Client: How does a nanobody grip a site where greasy side chains sit among charged ones, largely on loops? My target is small ribosomal subunit protein bS18 from Petrotoga mobilis.

Target sequence: MAYVKKERKRIKKCKLCRDNVEYIDYKDVRKLKEFMNDKGKILPKRINGNCAKHQRMVRTAIQRARKMMLVPYVNE

Starting nanobody: QLQLVESGGGLVQAGGSLRLSCTASGSGYTMGWFRQGPGKEREFVAYISLNGGRTYYADSVKGRFTISRDNAKNTLYLQMNSLKSEDTAVYYCAARDPDYFGAPVWGKGTRVTVSS

Consultant: It has to cover the greasy surface while leaving each charge either in water or with a partner. Every structure and binding verdict here comes from computation, not measurement. Numbering is sequential along each chain, with no antibody scheme, and mutations are always the binder's.

Client: The first trial is T30R/M31I, at the end of CDR1. Both original residues graze target M69, and T30 also brushes target E76. Does this make the binder less effective?

Consultant: Yes, it is predicted to be less effective, so the start remains the running best. No reliable pose emerges to show which mutation is responsible.

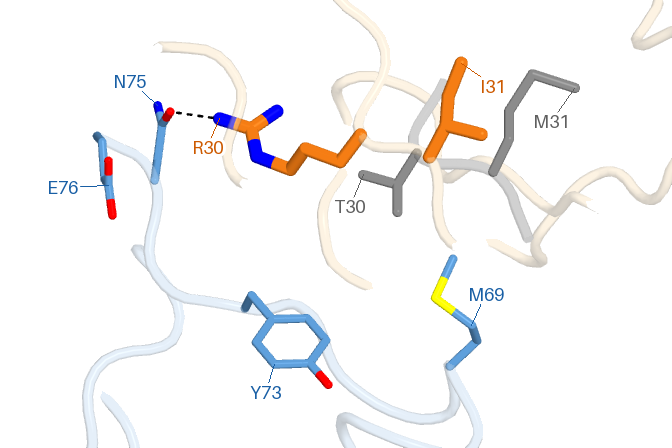
T30R/M31I near target M69, Y73, N75 and E76, with old side chains gray, new ones orange and target residues blue. In every panel, a dashed line is a polar contact in that particular model; a bond that most other predictions lack is treated as absent in the text.

Client: In CDR3, F101 rests against target V29, K33, M36, V71 and P72, while A103 skims target L70. Would you call F101I/A103S stronger or weaker?

Consultant: Weaker, by prediction, with no dependable placement. Isoleucine may cover that patch less well than a ring, though the serine could also contribute.

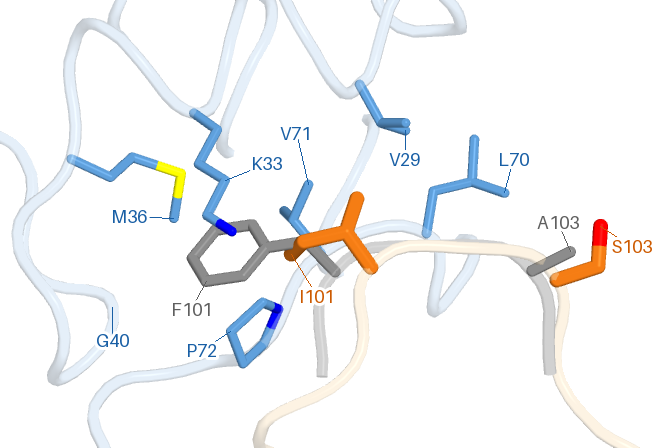
F101I/A103S beside target V29, K33, M36, L70, V71 and P72.

Client: L50 in CDR2 has no steady contact, and D99 in CDR3 just reaches target D38. With L50S/D99F, does the binder become less sticky?

Consultant: No, it is predicted to be stickier and becomes the running best. S50 hydrogen-bonds to target E76 through both backbone and side chain, while F99 lightly touches target D38 and P72. The new bonds may help, as may removing an acid near another acid, but the trial cannot separate the two.

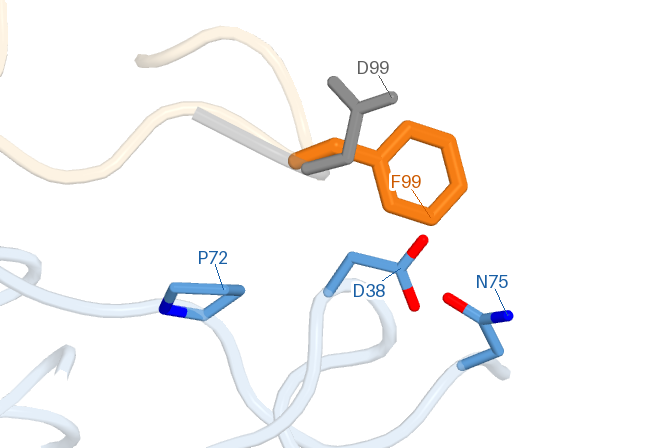
D99F with target D38, P72 and N75.

Client: On that background, F101P replaces the ring lying between target M36, V71 and their neighbours. Does it render the binder less effective?

Consultant: Yes, far less in the prediction, and no trustworthy pose results. Proline removes the aromatic surface and constrains the backbone, and either could unsettle the loop.

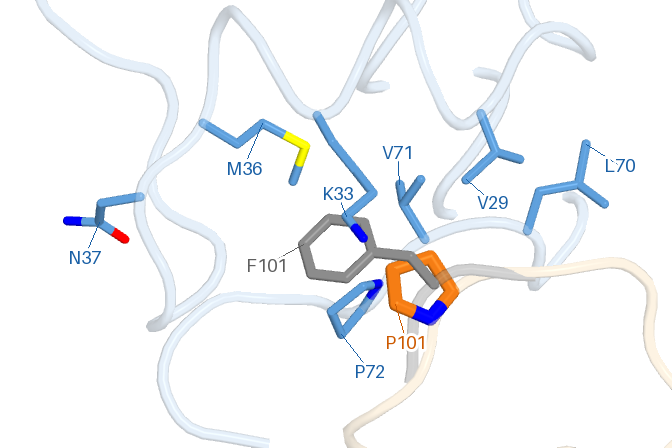
F101P among target V29, K33, M36, V71 and P72.

Client: S49 in CDR2 lies against target E76. Is S49T stronger or weaker?

Consultant: Neither; predicted binding is comparable, so serine stays. T49 still meets target E76. Binder R96 gains a salt bridge to that glutamate and contact with target P72, while binder S50 loses its backbone bond to the glutamate. These shifts may cancel.

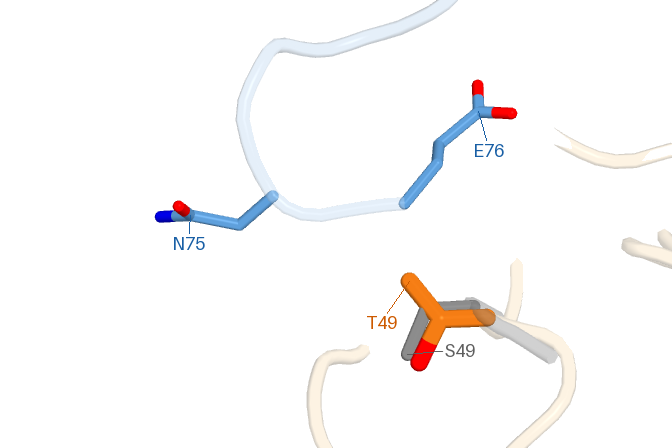
S49T beside target N75 and E76.

Client: Y100 in CDR3 brushes target L70 and P72, next to F101 on its greasy patch. Is Y100N/F101E less sticky?

Consultant: Yes, the computed loss is large, and the binder has no convincing placement. Putting a carboxylate on nonpolar surface is probably costly, though losing the tyrosine may matter too.

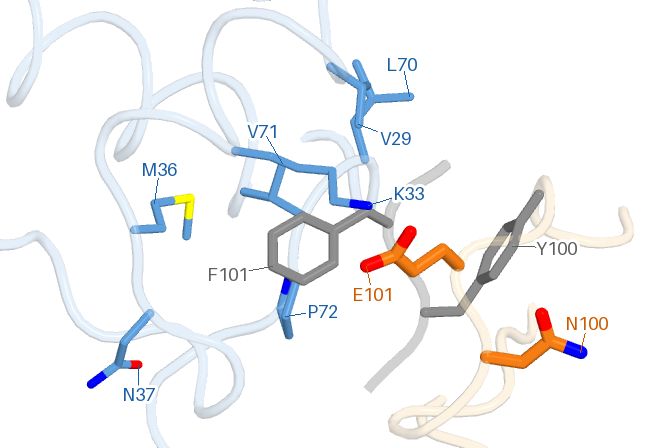
Y100N/F101E laid onto the earlier design's pose, near target V29, K33, M36, L70, V71 and P72.

Client: Y47G/F101Y changes both Y47, which sits just before CDR2 against target Y73, and that same CDR3 ring. Is the binder less effective?

Consultant: Yes, it is predicted to be much less effective, with its pose uncertain. Glycine may leave a gap, or the added hydroxyl may suit the patch poorly. This pair cannot tell us how F101Y fares alone.

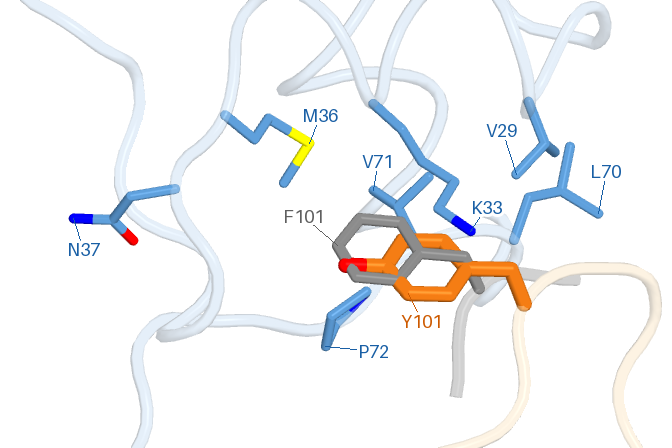
F101Y facing target V29, K33, M36, V71 and P72.

Client: The contacts of F101 include a lysine, target K33. Would F101D alone be stronger or weaker?

Consultant: Far weaker, as modelled, and without a reliable pose. Any attraction to the lysine apparently cannot replace broad nonpolar packing.

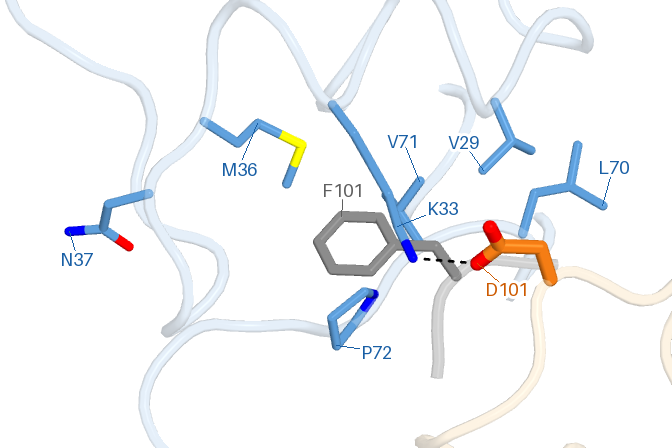
F101D near target V29, K33, M36, V71 and P72.

Client: R54 in CDR2 grazes the target's tail at V74, N75 and E76. Does R54Y make the binder less sticky?

Consultant: Yes, less sticky by prediction, so arginine stays. No clear pose is available to explain it, but a positive charge may suit the acidic end of the target.

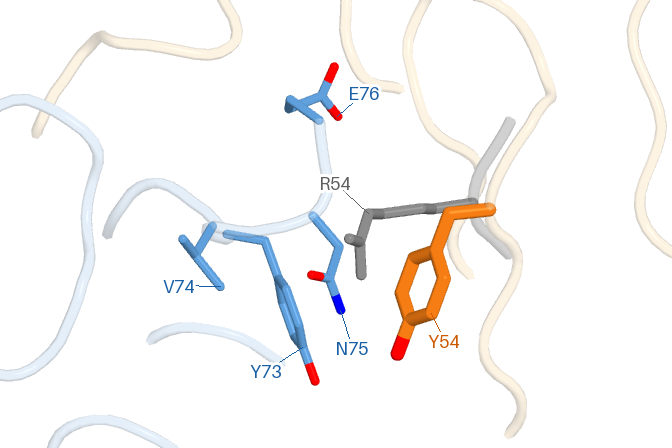
R54Y alongside target Y73, V74, N75 and E76.

Client: Back in CDR1, T30 only skims target M69 and E76. Does T30V render the binder less effective?

Consultant: No, it is predicted to be far more effective and becomes the running best. V30 packs against target E76. Binder R96 gains a salt bridge to that residue, and binder F99 gains a backbone hydrogen bond to it plus contact with target K39, although binder S50 loses its backbone bond. Swapping a hydroxyl for a methyl keeps the branched shape and may seat the target's tail better.

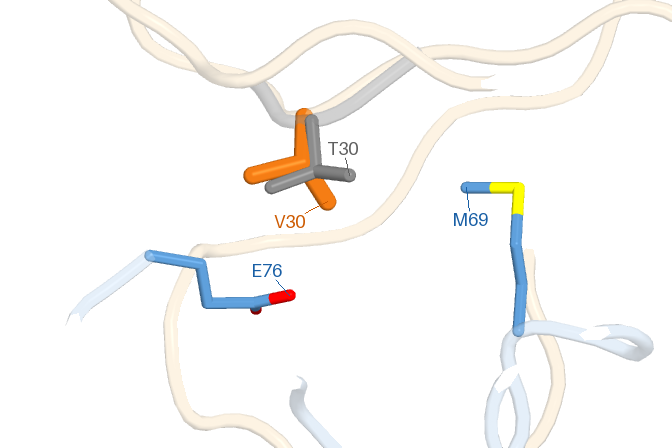
T30V with target M69 and E76.

Client: V30 now meets target E76, while F99 lies along target K39, P72, N75 and E76. Would V30A/F99Y be stronger or weaker?

Consultant: Much weaker, the prediction says. A30 only grazes target M69 and E76, and Y99 hydrogen-bonds to the backbone of target E76 without the former packing. Lost packing at either position could be responsible, despite new contacts from binder Y47 and R96.

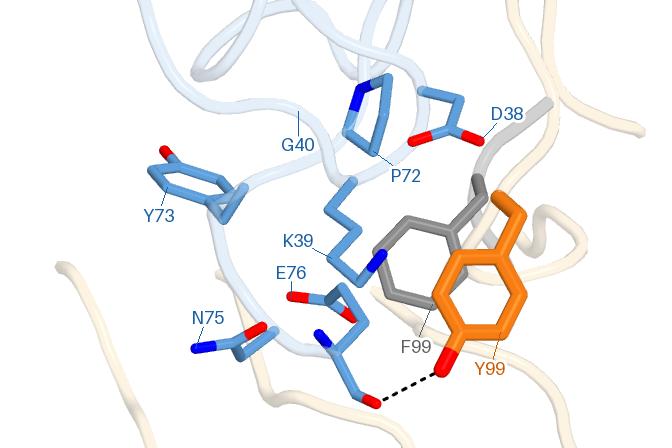
F99Y near target D38, K39, P72, N75 and E76.

Client: R54 bonds to the backbone of target V74, and Y56, just past CDR2, leans on target Y73. Is R54K/Y56N less sticky?

Consultant: No, expected stickiness is about equal, and the running best is unchanged. K54 packs against target Y73 and N56 hydrogen-bonds to it, so this edge seems able to trade one contact for another.

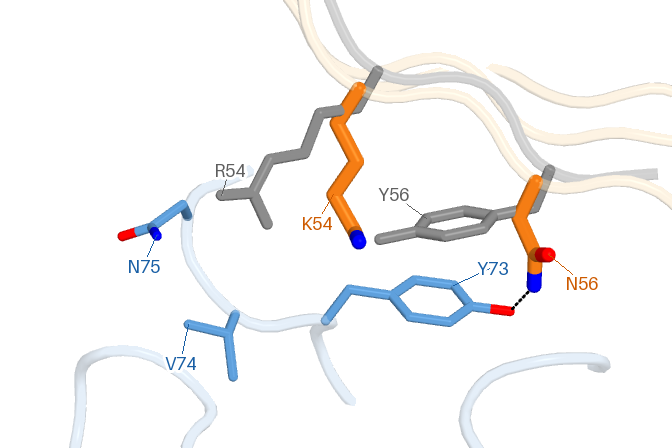
R54K/Y56N beside target Y73, V74 and N75.

Client: F101 still spans target V29, K33, M36, V71 and P72. Does F101V leave the binder less effective?

Consultant: Yes, predicted binding drops sharply. V101 reaches only target V29 and K33, and binder F99 loses its backbone bond and its contacts with target K39 and N75. Greasiness alone seems insufficient; the side chain probably needs the size to bridge the target's helix and tail.

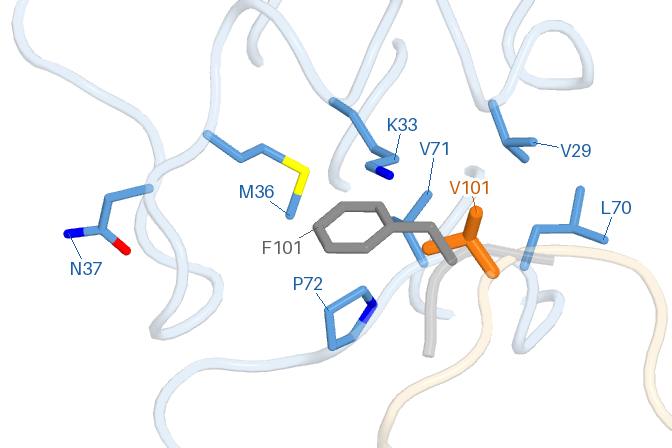
F101V among target V29, K33, M36, V71 and P72.

Client: G32, on the strand after CDR1, hardly touches target M69. Is G32Y stronger or weaker?

Consultant: Far weaker in the model. Y32 contacts target M69 and Y73, but the pose shifts. Other contacts form, while binder V30 and Y47 lose their interactions with target E76, and binder F34 leaves target M68. The original arrangement probably has no room for a ring here.

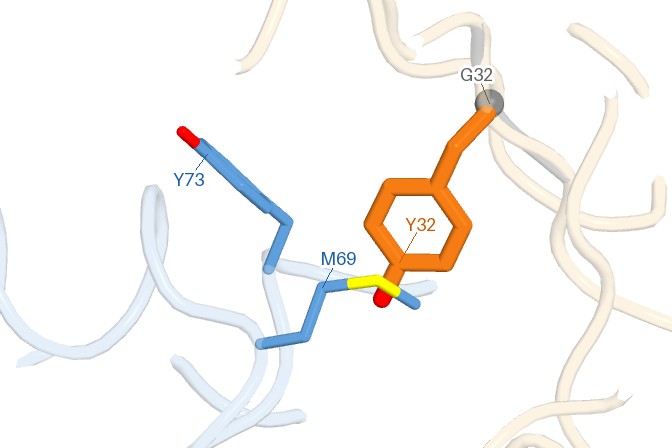
G32Y near target M69 and Y73, with the old binder laid onto the new pose.

Client: Y56 rests on target Y73, and P98 in CDR3 on target E76. With Y56I/P98Y, is the binder less sticky?

Consultant: Yes, it is computed to be much less sticky. Both replacements keep those partners, yet binder F99 loses its backbone bond and its hold on target K39 and N75. Proline may shape the loop for its neighbour, though its effect is not isolated.

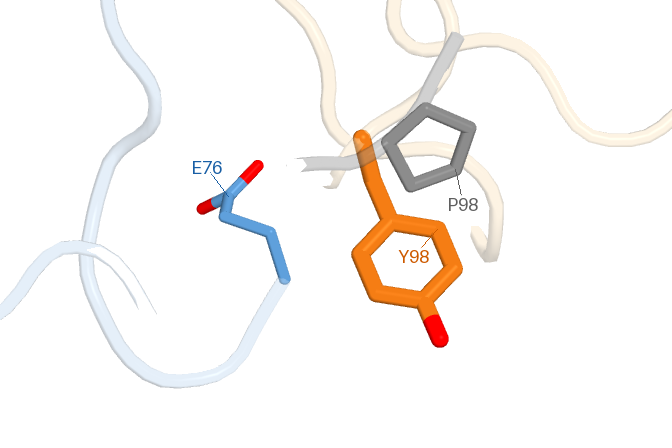
P98Y beside target E76.

Client: D97 in CDR3 makes only glancing contact with target E76. Does D97R render the binder less effective?

Consultant: No, it is predicted to be more effective and becomes the running best. R97 has no steady target contact. Binder R96 gains a hydrogen bond to the backbone of target V71, while binder A94 loses contact with target M69. The benefit looks indirect, perhaps from relieving repulsion near the glutamate or adjusting the loop.

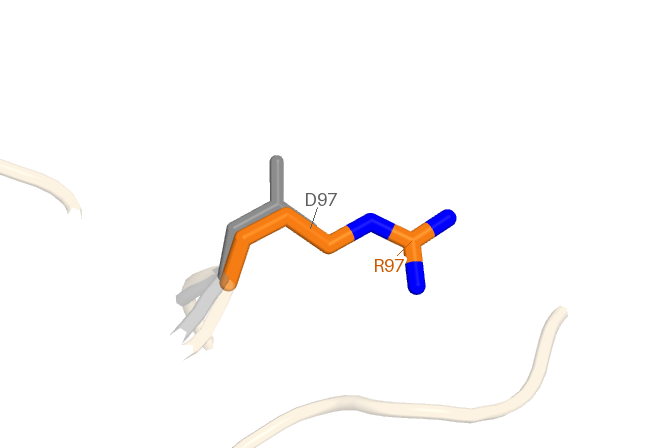
D97R, with no target residue close enough to be drawn.

Client: Which design comes out best overall?

Consultant: The one carrying T30V/L50S/D97R/D99F, which is predicted to bind far better than the start and has a confidently modelled interface.

Final sequence: QLQLVESGGGLVQAGGSLRLSCTASGSGYVMGWFRQGPGKEREFVAYISSNGGRTYYADSVKGRFTISRDNAKNTLYLQMNSLKSEDTAVYYCAARRPFYFGAPVWGKGTRVTVSS

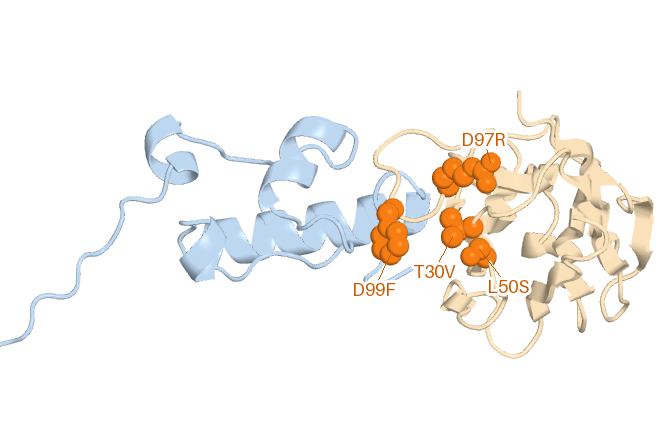
The whole final complex, with the target pale blue, the binder pale orange and side chains that differ from the start as orange spheres.

Client: So what does this target want from a binder?

Consultant: The predictions favor phenylalanine at binder position 101, spanning target V29, K33, M36, V71 and P72. Binder F34, F44 and P104 cover the target's K67 to M69 stretch, and binder G102 pairs its backbone with target L70, though no trial varies these four.

The target's tail is the other anchor. Its E76 is best served by nonpolar packing from binder V30 and F99, a hydrogen bond from binder Y47 and a salt bridge from binder R96. Nearby, the predictions prefer arginine to aspartate at 97, and accept either R54 with Y56 or K54 with N56.

They argue against smaller or acidic residues at 101, bulk at 32 and tyrosine at 54. On the weaker evidence of paired mutations, they also favor keeping binder Y47, P98 and F99, and avoiding alanine or arginine at 30.